Reshaping a minibinder for a bacterial phospholipase

A tyrosine stands out on the helix where this 72-residue minibinder meets its target, a phospholipase from Bacillales. It offers both a ring to pack against and a hydroxyl for hydrogen bonding, amid isoleucines and positively charged side chains. All structures and effects on binding described here are a computer model's estimates, not measurements.

Target sequence: MSRKRSSFCIFPGYRWCGPGCSGPGAPINGVDACCKAHDKCLNSGRSRCSCDREFLHCLRPKVNLHDKEGRVATIIYIYMKIQAGFTCSPINKR

Starting binder sequence: QKEVFAKLEAANDDDGSDLKRALAGLVRGVGGDKEEREELLELLEKHDDESEFHRLVDRIIEYVKEAFRANQ

Modelled complex:
């Protein structure tokens, strides 16, 4: 029986990008690797803000319109940048 | 707010022209500053390449964040 989340993640084929999308398995590309690193960061006890900032730094150079990976990076970057505005504000450091 | 992200997700099923259209839809739908909205829409249509796209995306993000603050 296939794994319950094998194609459930937000972006087809991605393994680490999105809520409830936490592998297992090797990331399929650099953007998925950024997502995996973010998931690992959140599970390591570091602050959400620190993890979100590192995630954004990983994604930003991958943002482009020229290939599918770049377009996925763009979508995730926009979503996370808006969310990080809430998780990295001084009132959200708790 | 979640509908914004649903529109962006849907664009993932198509190629790069659909992402530009989805971003334009986001900019139009969020109800931010009119002058910035019109400028962003123009820039999206003429998008040139590379480091400018990163900056355009960052401007769109700031526009959306400001619209959310103004509407709350």
């Amino acid at each position: 029986m296939s794994r319950k989340r094998s194609s459930f993640c937000i972006f087809p084929g991605y393994r680490w990008c999105g809520p409830g999308c936490s592998g297992p398995g090797a990331p399929i590309n650099g953007v998925d690797a950024c997502c995996k690193a973010h998931d690992k960061c959140l599970n390591s006890g570091r602050s959400r803000c620190s993890c979100d900032r590192e995630f954004l730094h990983c994604l930003r150079p991958k943002v482009n319109l020229h290939d599918k990976e770049g377009r996925v990076a763009t979508i995730i970057y926009i979503y996370m940048k808006i969310q990080a505005g809430f998780t990295c504000s001084p009132i959200n450091k708790r | 707010q979640k509908e914004v992200f649903a529109k962006l997700e849907a664009a993932n099923d198509d190629d790069g022209s659909d992402l530009k259209r989805a971003l334009a839809g986001l900019v139009r739908g969020v109800g931010g500053d009119k002058e910035e909205r019109e400028e962003l829409l123009e820039l999206l249509e003429k998008h040139d390449d590379e480091s400018e796209f990163h900056r355009l995306v960052d401007r769109i993000i700031e526009y959306v964040k400001e619209a959310f603050r103004a509407n709350q």

That tyrosine is the target's Tyr77, and the binder's fourth helix lies against it. Each trial makes a change to the template, meaning the best design so far, and is compared with it.

Problem: Binder His54, in the fourth helix, rests against target Arg60 and Val63. Is the His54Phe variant predicted to be worse at binding than the template?

Solution: Yes, worse, so the template stands. The variant cannot be placed reliably on the target, leaving its contacts unknown. A larger ring with no polar atoms may be a poor neighbour for the arginine.

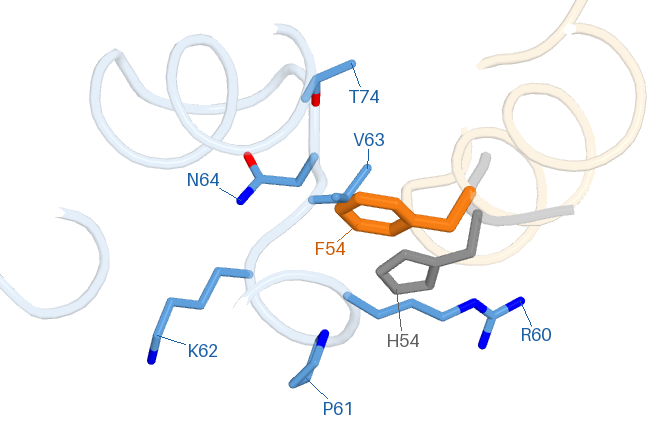
His54Phe laid onto the earlier pose, with the old side chain gray, the new one orange and target residues, including Arg60 and Val63, blue. Each close-up shows one of several predicted models, with close polar atoms joined by dashes; the text follows the consensus of the predictions, so the two can differ.

Problem: Binder Asp58, a turn further along, forms a salt bridge with target Arg60 and a hydrogen bond to target Tyr77. Could you tell me whether Asp58Tyr improves affinity?

Solution: No, predicted affinity drops, and Asp58 stays. No trustworthy bound structure emerges. One plausible reading is that a bulky aromatic ring fits badly where a small polar group sat.

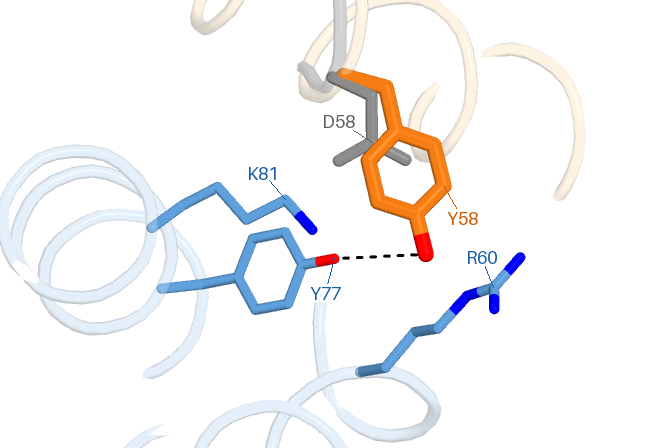
Asp58Tyr beside target Arg60, Tyr77 and Lys81.

Problem: Binder Ile61, also in the fourth helix, lies against target Tyr77, Ile78 and Lys81. Is Ile61Trp expected to be affinity-enhancing or affinity-reducing?

Solution: It is expected to be reducing, and is set aside. The variant's position on the target is uncertain, but tryptophan probably needs more room than these facing helices allow.

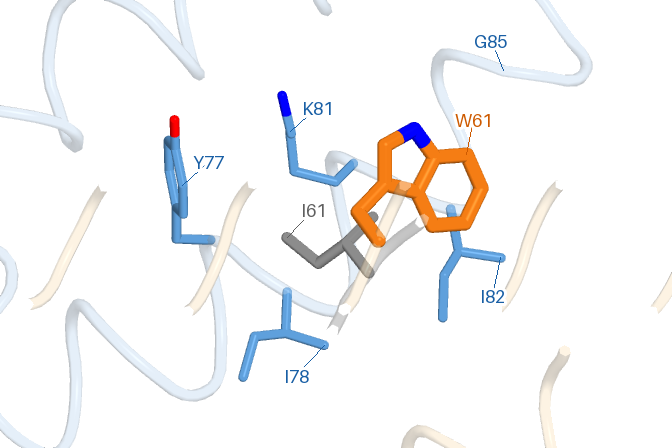
Ile61Trp with target Tyr77, Ile78, Lys81 and Ile82.

Problem: On the same face of that helix, binder Val57 touches target Tyr77 and Ile78. True or false: the Val57Trp variant would outperform the template in binding.

Solution: False, it is predicted to underperform, so valine remains. There is no dependable complex to inspect. Valine sits in the middle of the contact surface, where a large double ring could hold the proteins apart.

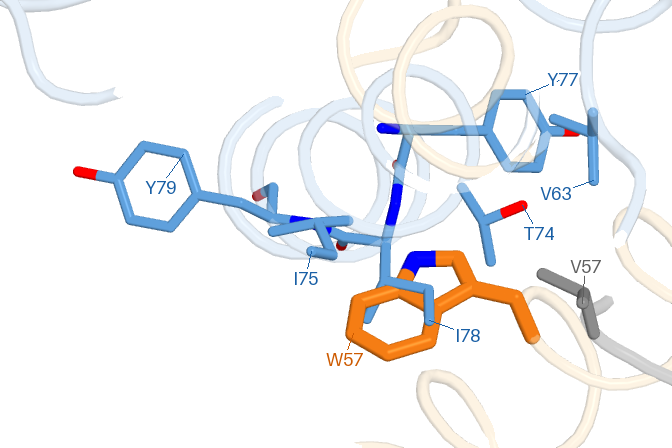
Val57Trp laid onto the earlier pose, near target Val63, Thr74, Tyr77 and Ile78.

Problem: Asp58Leu replaces the binder's partner for target Arg60 and Tyr77 with a branched hydrocarbon. Is the binder worse after this change than the template is?

Solution: Yes, it is predicted to bind worse, with no clear placement, and the change is dropped. Since leucine and tyrosine both do poorly, this position seems to prefer a compact polar side chain.

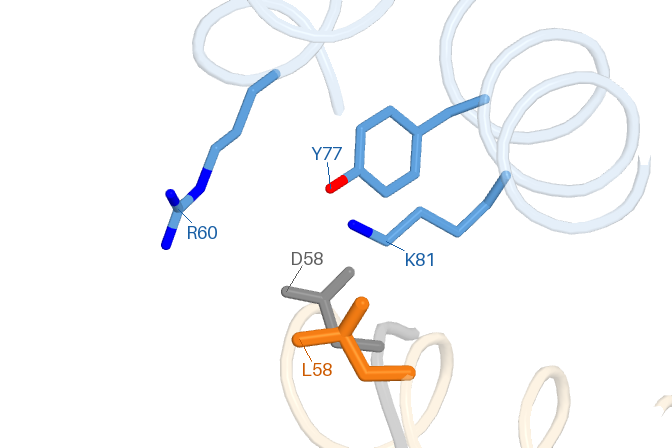
Asp58Leu with target Arg60, Tyr77 and Lys81.

Problem: Binder Asp15, in the loop between the first two helices, only grazes target Arg71. Is the Asp15Trp variant predicted to be worse at binding than the template?

Solution: Yes, worse, and the template is unchanged. The variant has no convincing bound arrangement, and so faint an original contact does not explain the loss. Perhaps the loop cannot accommodate such bulk.

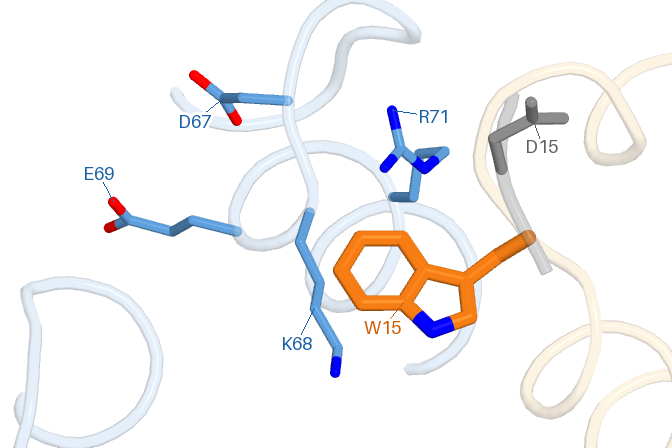
Asp15Trp laid onto the earlier pose, near target Asp67, Lys68, Glu69 and Arg71.

Problem: Binder Phe5, in the first helix, leans on target Tyr79. I'd be obliged if you could tell me whether Phe5Trp improves affinity.

Solution: No, predicted affinity is steady, and Phe5 stays. The tryptophan keeps target Tyr79 and also reaches Ile10, Phe11, Gly18, Pro19 and Ile76. Binder Val4 and Leu8 gain contacts too, but the fourth helix loses some, including the salt bridge from Asp58 to target Arg60. Gains on one side of the interface may cancel losses on the other.

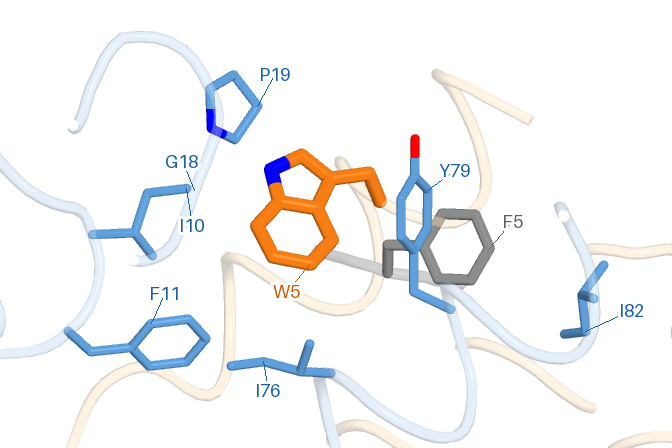
Phe5Trp among target Ile10, Phe11, Pro19, Ile76 and Tyr79.

Problem: Binder Asp13, in the loop after the first helix, has no lasting contact with the target. Is Asp13Leu expected to enhance or reduce affinity?

Solution: It is expected to enhance it, and the variant becomes the template. Leu13 nestles against target Phe11, Arg71, Val72 and Ile75, and its backbone forms a hydrogen bond to that arginine. Binder Asn12 gives up its contact with target Phe11. The likely benefit is that leucine shields a largely hydrophobic patch from water, whereas a charged aspartate would be costly to bury there.

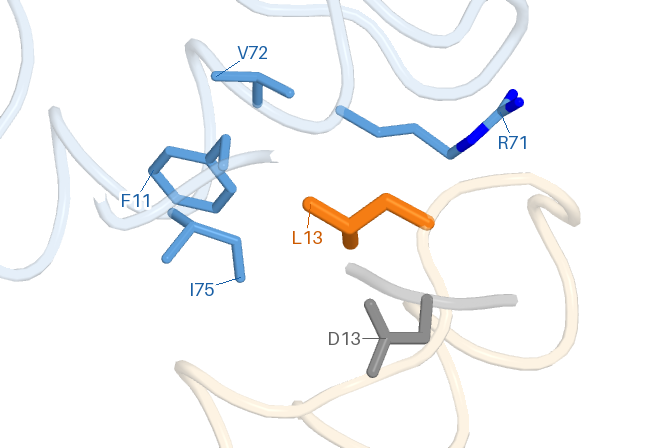
Asp13Leu, with the old binder laid onto the new pose, near target Phe11, Arg71, Val72 and Ile75.

Problem: Binder Gly16, at the start of the second helix, lightly brushes target Leu65 and Arg71. True or false: Gly16Pro would outperform the template in binding.

Solution: True, it is predicted to outperform it, and Pro16 joins Leu13 in the template. The proline ring presses on target Arg71, although the backbone of binder Asp14 loses its hydrogen bond to that residue. Proline restricts backbone motion and often suits the first turn of a helix, so stiffening may contribute alongside the packing.

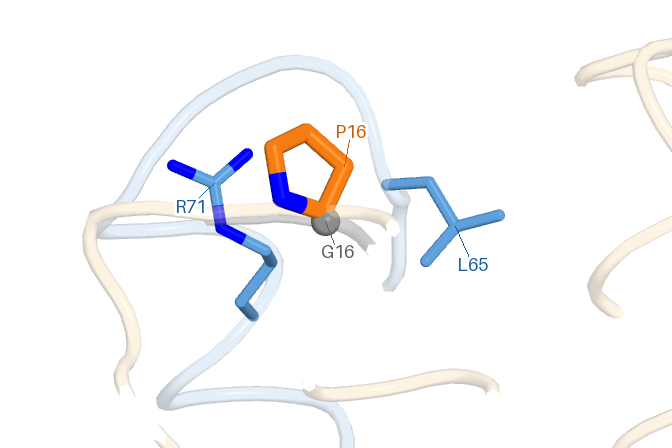
Gly16Pro beside target Leu65 and Arg71.

Problem: Asp58Asn removes the charge from the fourth-helix residue that pairs with target Arg60 and Tyr77 in the starting design. Is the result a worse binder than the template?

Solution: No, it is predicted to bind about the same, and Asp58 is retained. Asn58 just skims target Tyr77 and makes no salt bridge, while binder His54 no longer rests on target Arg60. Set beside tyrosine and leucine, this suggests that small size and polarity matter more than charge, though those two were tried on an earlier template.

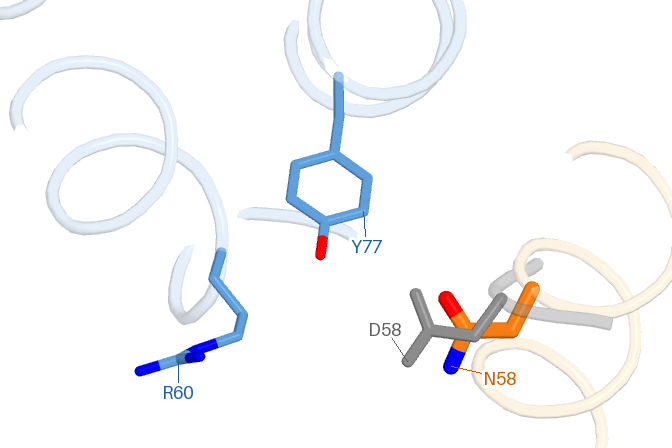
Asp58Asn with target Arg60 and Tyr77.

Problem: Binder Lys20, in the second helix, lies against target Leu65. Is the Lys20Gly variant worse at binding than the template?

Solution: No, they are computed to be comparable, and the template stands. Glycine makes no persistent contact, but binder His47 now settles against target Leu65, which may compensate for the missing side chain.

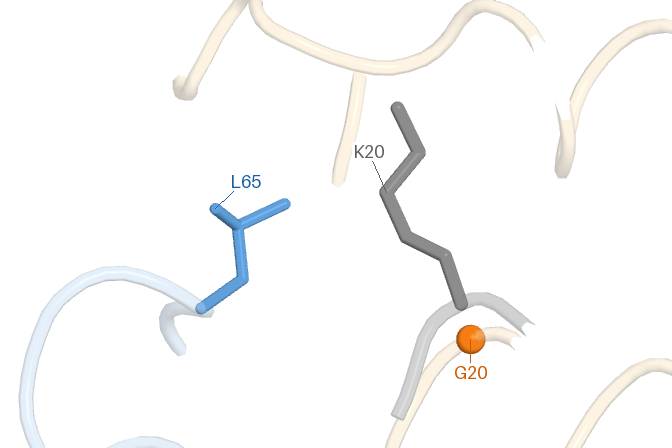
Lys20Gly near target Leu65.

Problem: Binder Glu50, early in the fourth helix, touches His66 in a target loop. Could you tell me whether Glu50Tyr improves affinity?

Solution: No, modelled affinity holds steady, and Glu50 stays. The tyrosine finds no stable partner. Elsewhere, binder Glu9 trades target Ile10 for Tyr79 and binder Val57 gains target Val63, while binder His54 and Phe68 each lose an interaction. These shifts may roughly balance.

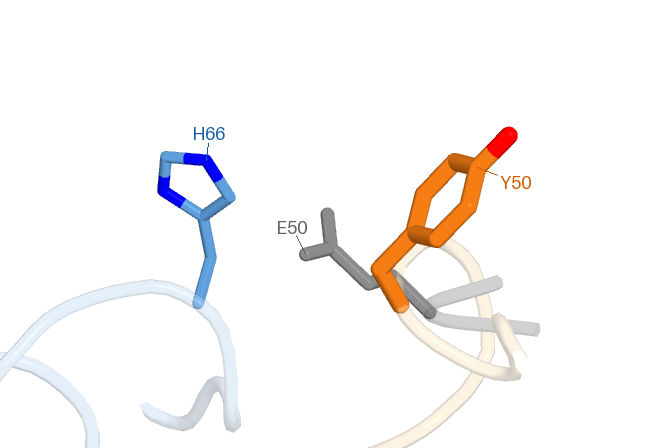
Glu50Tyr near target His66.

Problem: Ile61Val shortens the binder's fourth-helix side chain that meets target Tyr77, Ile78 and Lys81. Is it expected to be affinity-enhancing or affinity-reducing?

Solution: It is expected to be neither, so Ile61 remains. Valine loses target Tyr77 but keeps Ile78 and Lys81. Binder Asp58 gains a salt bridge with target Lys81, and binder Phe68 reaches target Phe86. The position apparently accepts a slightly smaller hydrophobic residue more readily than a much larger one.

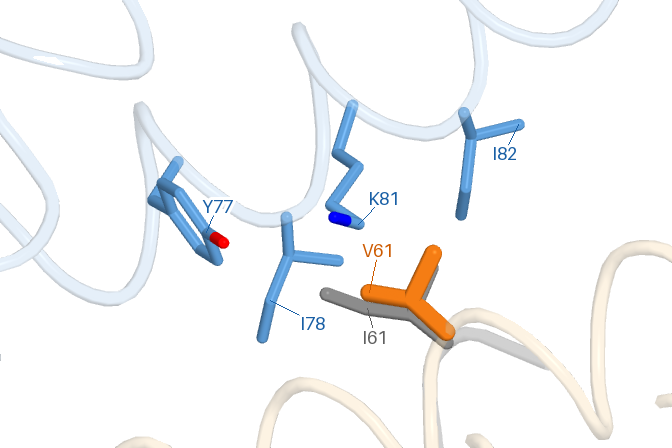
Ile61Val with target Tyr77, Ile78, Lys81 and Ile82.

Problem: Binder Phe68, near the end of the fourth helix, sits on target Ile82. True or false: the Phe68His variant would outperform the template in binding.

Solution: False, the two are predicted to tie, and Phe68 is kept. Histidine has no regular contact with the target, and other interactions lapse, including that of binder Lys65 with target Ile82. This end of the interface probably contributes only modestly.

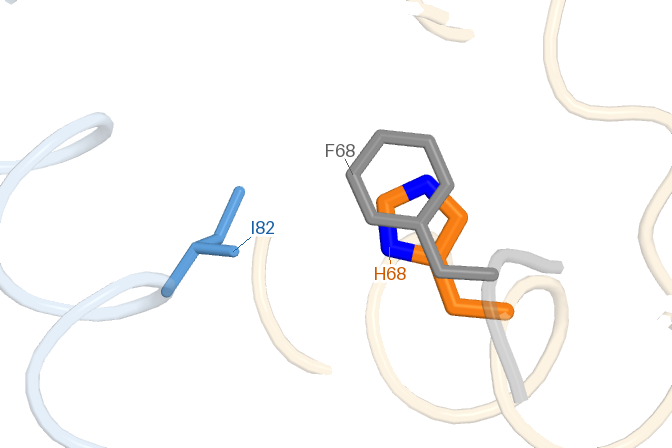
Phe68His beside target Ile82.

Problem: Lys20Trp puts a large ring in the binder's second helix, where lysine touches target Leu65. Is the binder worse after this change than the template is?

Solution: No, its computed binding is about the same, and the change is not kept. Tryptophan still meets target Leu65. Binder Glu50 gains a hydrogen bond to target His66, while binder Leu13 and His54 lose hold of target Lys68 and Arg60, respectively. With glycine also tying, side-chain size seems to matter little here.

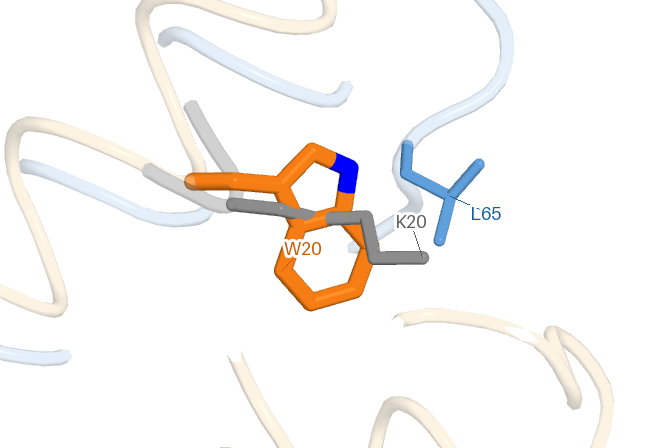
Lys20Trp near target Leu65.

Problem: Binder His47, in the loop before the fourth helix, makes only glancing contact with target Leu65. Is the His47Val variant worse at binding than the template?

Solution: No, it is predicted to be far better, and becomes the template. Valine itself still only grazes target Leu65. However, binder Asp48 now hydrogen-bonds to target His66 through both backbone and side chain, and binder Asp14 regains its backbone bond to target Arg71. Binder Leu13, Pro16 and Lys20 lose packing against target Lys68, Arg71 and Leu65, respectively. The benefit therefore looks indirect: valine may favor a loop shape that presents Asp48 to the target.

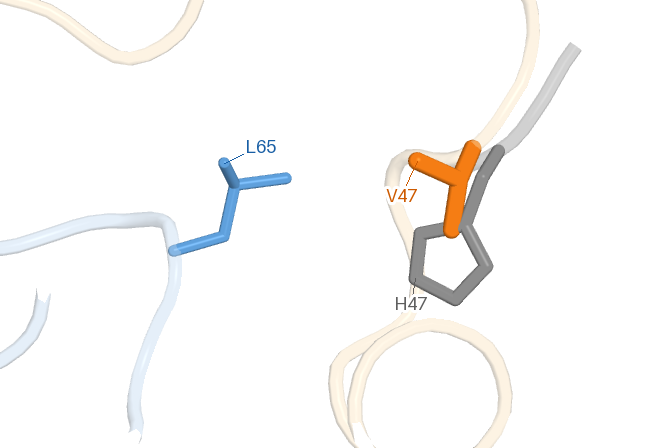
His47Val near target Leu65.

Problem: Binder Asp15 still sits in its loop, just within reach of target Arg71. Would you tell me whether Asp15Thr improves affinity?

Solution: No, predicted affinity is steady, and Asp15 stays. The backbone of Thr15 hydrogen-bonds to target Arg71, while binder His54 loses its packing on target Arg60. Given the tryptophan result, a small polar residue seems sufficient here, charged or not.

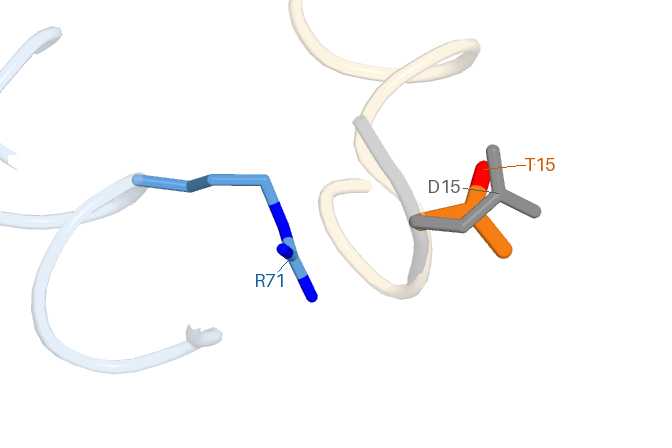
Asp15Thr beside target Arg71.

The best design overall carries Asp13Leu, Gly16Pro and His47Val. It is predicted to bind far better than the starting design, and its interface is modelled with confidence.

Final binder sequence: QKEVFAKLEAANLDDPSDLKRALAGLVRGVGGDKEEREELLELLEKVDDESEFHRLVDRIIEYVKEAFRANQ

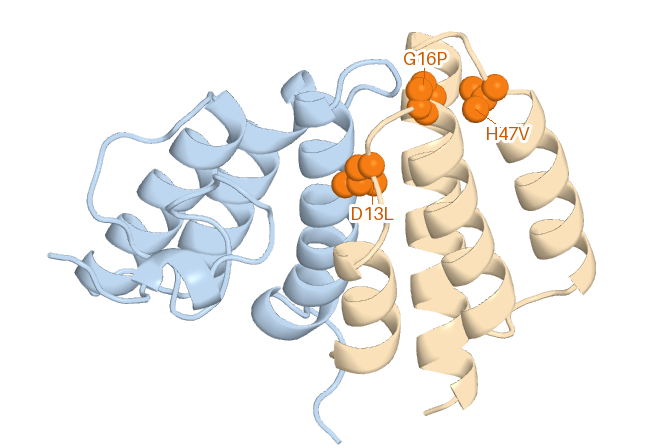
The whole final complex, with the target pale blue, the binder pale orange and the side chains that differ from the start as orange spheres.

What does this target want from a binder? The predictions favor hydrophobic side chains of moderate size along its helix. Binder Leu13 covers the patch around target Phe11, Val72 and Ile75, binder Leu19 lies on target Arg71, Thr74 and Ile75, and binder Val57 and Ile61 meet target Tyr77 and Ile78. Aromatic residues flank them, with binder Phe5 on target Tyr79 and binder Phe53 against the target loop from Val63 to Leu65. The roles of Leu19 and Phe53 rest on modelled contacts alone.

Around this core, the predictions favor proline at binder position 16 and especially valine at 47, with binder Asp48 and Glu50 hydrogen-bonding to the target loop around His66. They also favor histidine over phenylalanine at binder position 54, and small polar residues at 15 and 58. The changes tried at binder positions 5, 20, 50 and 68 make little predicted difference, even when they add contacts. The choices to avoid, by these predictions, are tryptophan at binder positions 15, 57 and 61, phenylalanine at 54, and tyrosine or leucine at 58.